User: The target is an IrrE N-terminal-like domain-containing protein from the Patescibacteria group.

Target sequence: MGEANFSRCETLASDLLVKYGVTEPVVNVFQIAKGEGLELRFIKMPEKLQSVAGFLDIDKKIIFINNDDPTNRQTFTIAHELGHFKLDHKPEEYSVLLRHTTFNGNYTPVEQEANCFAANILVPKKMAEEIIDKYKITKDDIDLLAKMFGVSNEMMAFRAKRLNLWKTT

Starting minibinder: EEELSIFKELKEDYNKEELIDLAYFASKMLEYFGTNGDDDDDDEEFIIALAAYLSFLFEYFGDDLIKFILNR

Computed backbone of the complex, before any changes:
Amino acid sequence: MGEANFSRCETLASDLLVKYGVTEPVVNVFQIAKGEGLELRFIKMPEKLQSVAGFLDIDKKIIFINNDDPTNRQTFTIAHELGHFKLDHKPEEYSVLLRHTTFNGNYTPVEQEANCFAANILVPKKMAEEIIDKYKITKDDIDLLAKMFGVSNEMMAFRAKRLNLWKTT
Amino acid sequence: EEELSIFKELKEDYNKEELIDLAYFASKMLEYFGTNGDDDDDDEEFIIALAAYLSFLFEYFGDDLIKFILNR
Repeated sequence: MGEANFSRCETLASDLLVKYGVTEPVVNVFQIAKGEGLELRFIKMPEKLQSVAGFLDIDKKIIFINNDDPTNRQTFTIAHELGHFKLDHKPEEYSVLLRHTTFNGNYTPVEQEANCFAANILVPKKMAEEIIDKYKITKDDIDLLAKMFGVSNEMMAFRAKRLNLWKTT
Repeated sequence: EEELSIFKELKEDYNKEELIDLAYFASKMLEYFGTNGDDDDDDEEFIIALAAYLSFLFEYFGDDLIKFILNR
């Protein structure tokens, strides 16, 4: 088990955006996942399973998604599981995606890669920079940017910091 | 003997197709943990919940559940 390869995550996410001709937000990972041969199944999770956000059955090419999650969380779930699929992660290396609990341990390199892939496909650097420039979006409007990309405020805040989208003035 | 609140949830809030989808999901999750988990990484409470839901669904649908799962 090696260290996480974030450059590979970036390259594979970019390649999918090119393959599907995606140049503007919102990135429709629902359609991209289907195009890559994955079936999406939305499960109404009972109370004891409500912490489940999603799960990839790679052998059957099925992404299971918590039906009761809001669309922006479902979007991240699909992008994350698509990441495991495109990165050729082995079934024994990844686990069920949980919303708020650690499922026996913290983020492994494999899970870090899936998260990195999801961030890159949902909020691509070039696309974010172009939208910010086109509409003159400031850091005070980060919630608007999150809405334009169909992601949570928390995810956009993390992504903007990682990408240094608003250099200090 | 007693009806747990979680089984009441399935009886009252789920239609037939939702129950079959849940059974399919629970069976796949248990298969995955049985095949791909290791001793130190499994959440036993989560696995117990999956088994309990699946056991309820086998009691609810009887032998027909296997047919429903295989046709998914």

Advisor: All structures here, and all verdicts on whether a change helps, harms or preserves binding, are computed rather than measured.

User: Does arginine in place of the binder's Lys28 make it bind better?

Advisor: Yes, predicted binding goes up. In helix 2, the lysine rests on target Phe64, near the like-charged Lys60. Arginine touches both and adds a salt bridge to target Asp57, which probably explains the gain. Binder Tyr32 also gains a hydrogen bond to the target's Pro91 backbone. This mutant becomes the parent sequence.

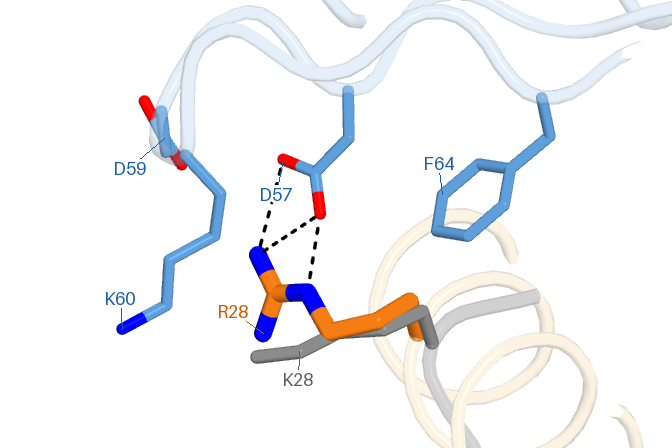
Arginine (orange) in place of Lys28 (gray), with target Asp57, Lys60 and Phe64 in blue. Here and below, any dashes link polar atoms that lie close in one sampled model; only those that persist from model to model count as bonds in the text.

User: Briefly: tryptophan in place of Tyr14, and binding?

Advisor: It is predicted to suffer. This loop tyrosine lies against target Lys44 and Pro46 and hydrogen-bonds to the Lys44 backbone. Tryptophan adds contact with target Met45 but loses that bond, suggesting that a larger ring cannot make up for it. Binder Ile6 and Arg72 lose contacts too.

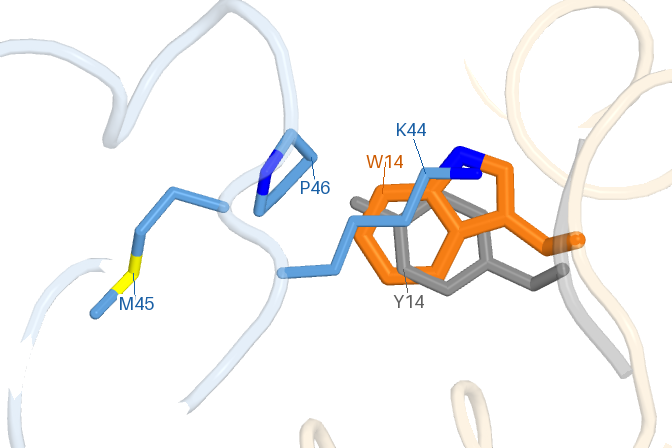
Tryptophan in place of Tyr14, with target Lys44, Met45 and Pro46.

User: Should asparagine in place of Asp13 bind worse than the parent sequence?

Advisor: No, the prediction is about the same. Both residues bond to target Lys44 through their own backbone in helix 1, so the side chain's charge seems to matter little. The change is not kept.

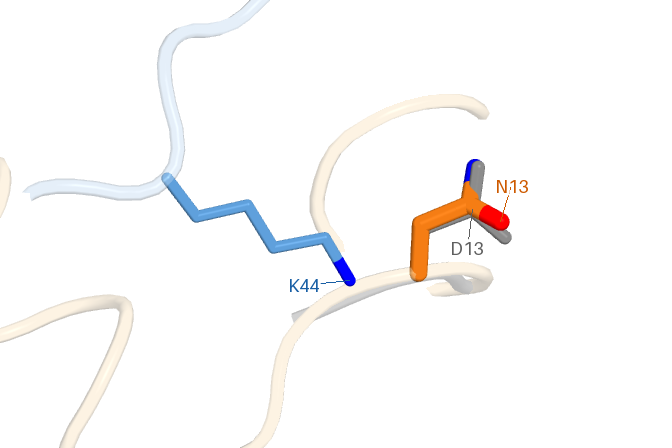
Asparagine in place of Asp13, beside target Lys44.

User: Do phenylalanine in place of Tyr32 and glutamate in place of Asp41 weaken binding?

Advisor: No, together they strengthen predicted binding. Tyr32, in helix 2, touches target Phe55 and Pro91 and hydrogen-bonds to the backbone of Pro91 and Tyr94. Phenylalanine gives up those bonds but nestles among target Phe55, Pro91, Tyr94, Ser95 and Val96, while binder Asn36 takes up a bond to the Tyr94 backbone. Position 41, in helix 3, has no stable contact either way. Broader packing may be the reason, though neither change is tested alone. Both enter the parent sequence.

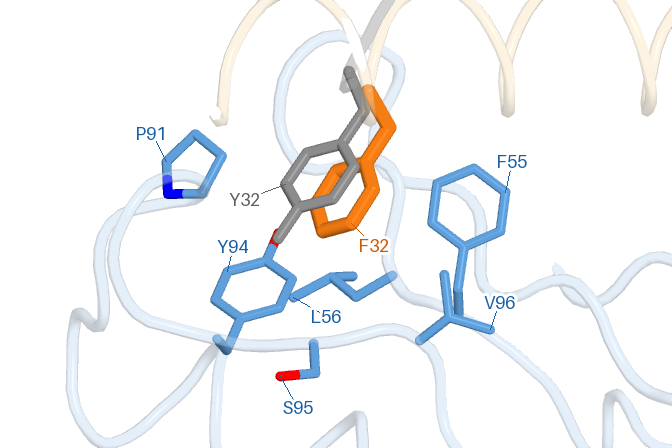
Phenylalanine in place of Tyr32, among target Phe55, Pro91, Tyr94, Ser95 and Val96.

User: What is the expected outcome of valine in place of Tyr53?

Advisor: Binding is likely impaired. From helix 3, tyrosine spans target Pro46, Lys48 and Leu49 and hydrogen-bonds to the Lys48 backbone. Valine only grazes Pro46, apparently too short to cover this loop.

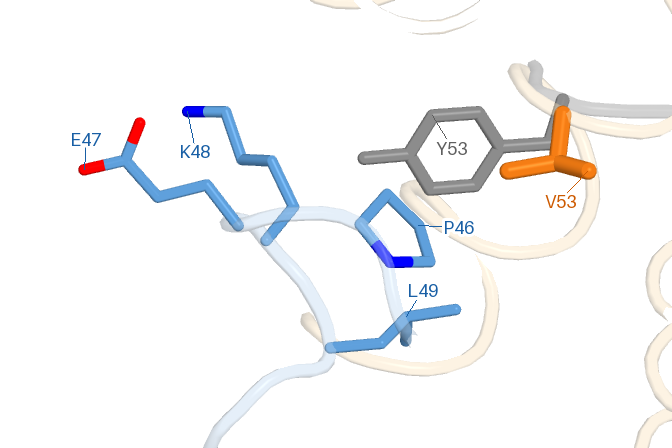
Valine in place of Tyr53, with target Pro46, Lys48 and Leu49.

User: Does tyrosine in place of Phe33 improve binding?

Advisor: No, predicted binding stays about the same. Either ring reaches from helix 2 to target Val96, and the hydroxyl finds no partner on the target. Phe33 stays.

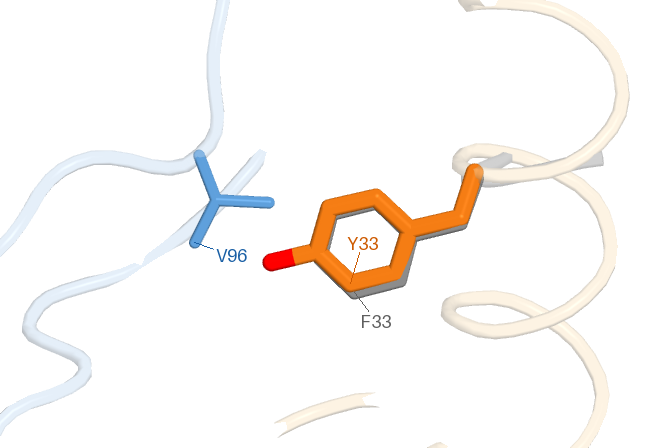
Tyrosine in place of Phe33, beside target Val96.

User: Briefly: leucine in place of Tyr24, plus tyrosine in place of Leu50?

Advisor: The pair greatly impairs modelled binding. Tyr24, in helix 2, covers Arg41, Ile62 and Phe64 on the target's strands, and leucine no longer reaches Ile62. Position 50, in helix 3, still meets target Leu49. Binder Asp21 gains a salt bridge to target Arg41, but binder Phe25 loses target Phe55, and binder Phe32 and Phe33 lose target Val96. Packing along helix 2 seems to loosen, and either change could be responsible.

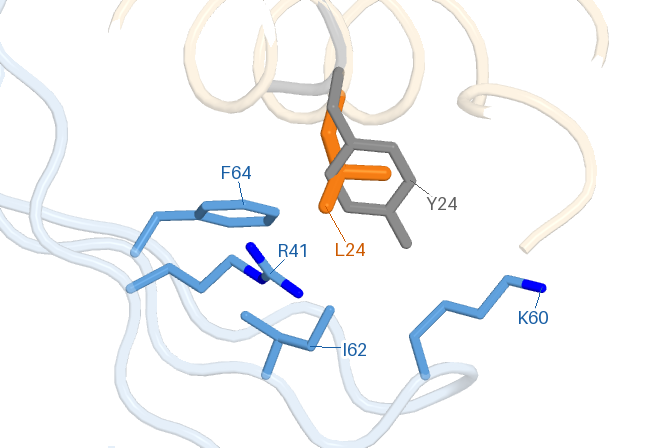
Leucine in place of Tyr24, with target Arg41, Ile62 and Phe64.

User: Should the mutant with leucine in place of Phe46 bind worse than the parent sequence?

Advisor: No, it is expected to bind about as well. Phe46, in helix 3, touches target Leu49, Val52 and Leu98, whereas leucine keeps only Val52. The ring's extra reach appears dispensable, but the parent sequence is unchanged.

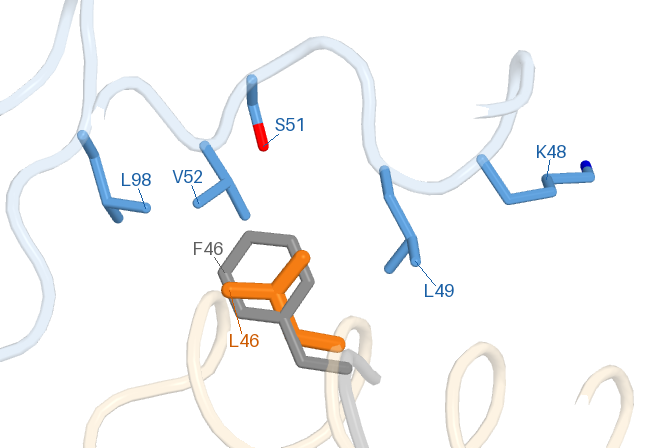
Leucine in place of Phe46, with target Leu49, Val52 and Leu98.

User: Does glutamine in place of Arg72 weaken binding?

Advisor: Yes, it is predicted to. The binder's terminal arginine hydrogen-bonds through its backbone to target Arg41, while glutamine makes no lasting contact. Glutamine has the same backbone, so the contacts do not explain why the bond disappears.

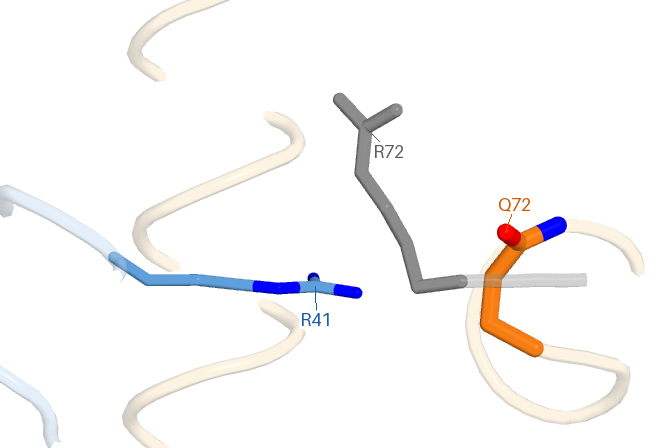
Glutamine in place of Arg72, near target Arg41.

User: Report the expected outcome of leucine in place of Phe46 with threonine in place of Ala49.

Advisor: Likely comparable to the parent sequence. Leucine again holds only target Val52. Nearby in helix 3, threonine keeps alanine's contact with target Lys48 and adds Leu49, while binder Tyr53 loses its hydrogen bond. These shifts may offset each other, and neither change is kept.

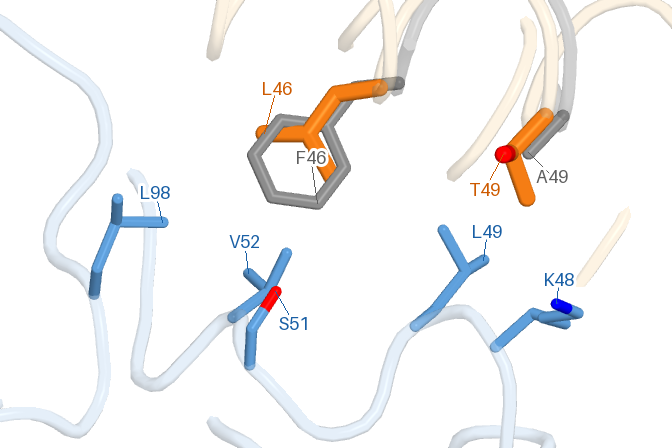
Leucine in place of Phe46 and threonine in place of Ala49, with target Lys48, Leu49 and Val52.

User: Does histidine in place of Tyr24 make the binder bind better?

Advisor: No, it is predicted to bind worse. Histidine hydrogen-bonds to target Arg41 but gives up tyrosine's packing against Arg41, Ile62 and Phe64. A smaller, more polar ring probably suits this largely hydrophobic patch less well.

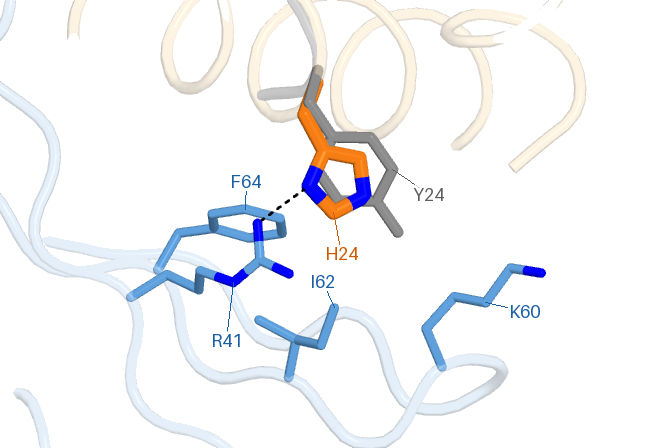
Histidine in place of Tyr24, with target Arg41, Ile62 and Phe64.

User: Briefly: tyrosine in place of Phe33, plus glutamate in place of Asp42?

Advisor: No clear effect is predicted. The ring at 33 still rests on target Val96. Asp42, in helix 3, has no stable contact, and the longer glutamate merely brushes target Leu98 and His100. Neither change is adopted.

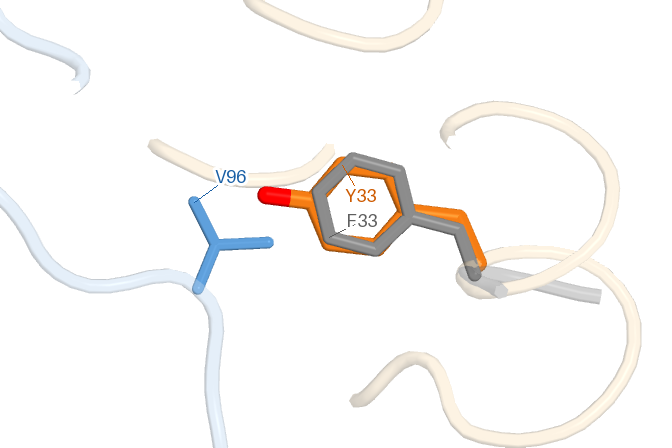
Tyrosine in place of Phe33, with target Val96.

User: Should glutamate in place of Asp42 alone bind worse than the parent sequence?

Advisor: No, computed binding is about the same. The extra methylene brings the side chain just within reach of target Leu98, probably too lightly to matter. Asp42 stays.

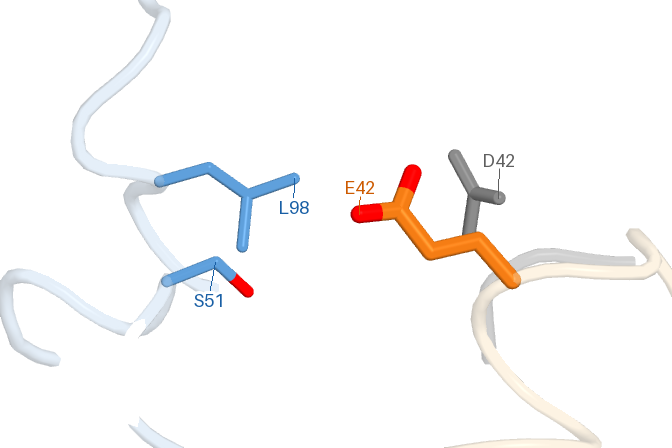
Glutamate in place of Asp42, near target Ser51 and Leu98.

User: Does aspartate in place of Phe25 weaken binding?

Advisor: Yes, predicted binding falls sharply. Phe25, in helix 2, sits in a hydrophobic cluster of target Ile43, Met45, Phe55 and Phe64. Burying a short, charged side chain there would presumably be costly. The mutant cannot be placed reliably on the target, so its own contacts are unknown.

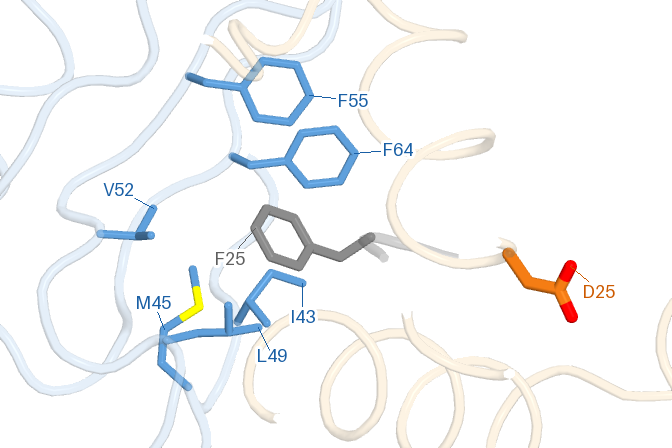
Aspartate in place of Phe25, overlaid on the parent sequence's pose, with target Ile43, Met45, Phe55 and Phe64.

User: What is expected from alanine in place of Glu9 with threonine in place of Leu50?

Advisor: Binding is likely impaired. Glu9, in helix 1, lies on target Pro46 and bonds to the Glu47 backbone, despite their like charges. Alanine removes that repulsion but also both contacts. Threonine only skims target Leu49, which leucine sits against. Either loss could account for the decline.

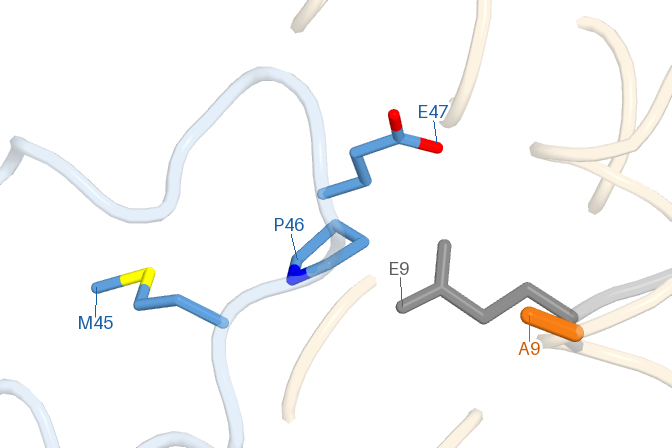
Alanine in place of Glu9, with target Met45, Pro46 and Glu47.

User: Does glutamate in place of Ser55 improve binding?

Advisor: No, modelled binding stays about the same. Neither residue engages the target from this helix 3 position, so the new charge has no evident partner there. Ser55 stays.

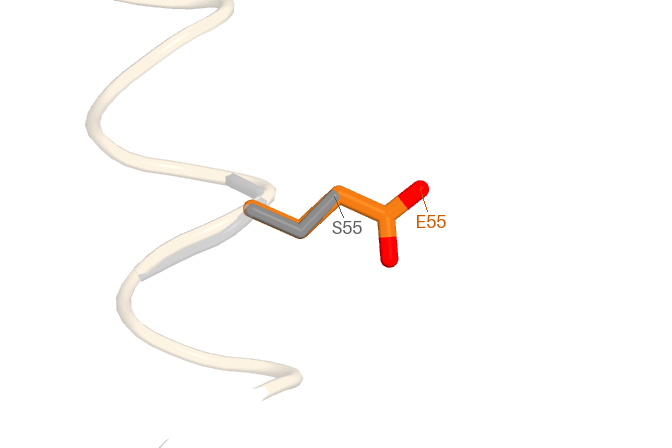
Glutamate in place of Ser55, with no target residue close enough to draw.

User: Briefly: glutamate in place of Asp13, plus phenylalanine in place of Tyr14?

Advisor: They impair predicted binding. Position 13 keeps its backbone bond to target Lys44. Phenylalanine still lies against target Lys44 and Pro46, but lacks the hydroxyl to bond to the Lys44 backbone. The tryptophan mutant loses the same bond, making it a plausible cause, although a cost from Glu13 cannot be excluded.

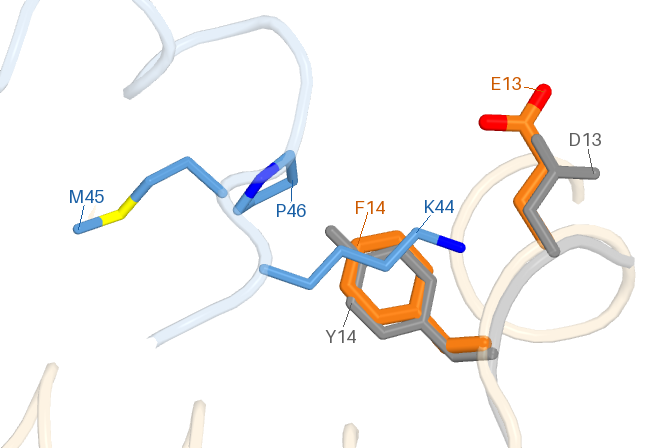
Phenylalanine in place of Tyr14 and glutamate in place of Asp13, with target Lys44, Met45 and Pro46.

User: Should valine in place of Leu22 with leucine in place of Phe46 bind worse than the parent sequence?

Advisor: No, the prediction is about the same. Valine preserves the helix 2 contact with target Pro46, and position 46 again keeps only target Val52. Binder Phe25 gains contact with target Leu49, and binder Tyr14 a bond to the target's Met45 backbone, perhaps compensating for the smaller side chains. Neither change is kept.

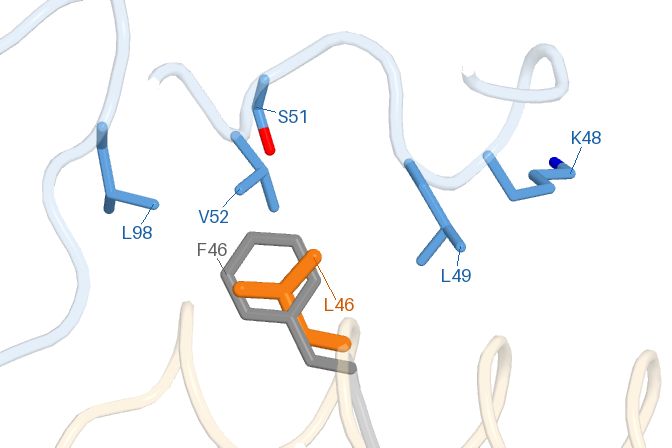
Leucine in place of Phe46, near target Leu49, Val52 and Leu98.

User: Which design is best overall?

Advisor: The one with arginine in place of Lys28, phenylalanine in place of Tyr32 and glutamate in place of Asp41. It is predicted to bind far better than the starting design, with a confidently modelled interface.

Its sequence: EEELSIFKELKEDYNKEELIDLAYFASRMLEFFGTNGDDDEDDEEFIIALAAYLSFLFEYFGDDLIKFILNR

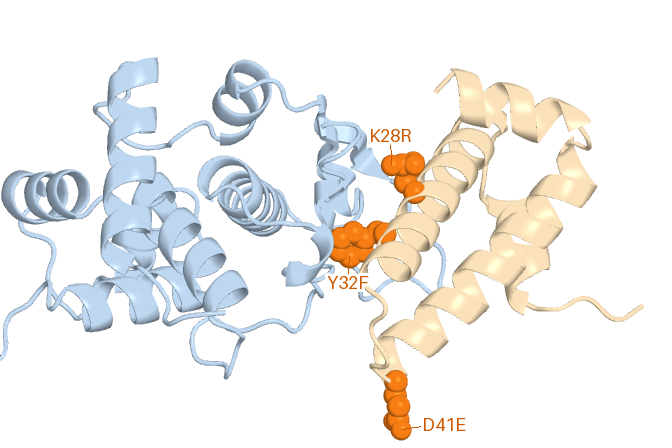
The final complex, with the target pale blue, the binder pale orange and the changed side chains as orange spheres.

User: What does this target want from a binder?

Advisor: The predictions favor an aromatic face on helix 2: Phe25 in the target's cluster of Ile43, Met45, Phe55 and Phe64, and Tyr24 across target Arg41, Ile62 and Phe64. Binder Phe32, favored in combination with Glu41, extends that face toward target Pro91 and Val96. At binder position 28, they prefer an arginine that pairs with target Asp57.

Along the target's loop from Lys44 to Leu49, they favor side chains that both pack and hydrogen-bond to the backbone, as binder Tyr14, Tyr53 and possibly Glu9 do. They also favor keeping Arg72. Binder positions 13, 22, 33, 42, 46, 49 and 55 each tolerate a change without a clear gain.

The things to avoid, by these predictions, are a charge in the hydrophobic cluster, smaller side chains at binder positions 24 and 53, and rings at 14 that lose tyrosine's hydrogen bond.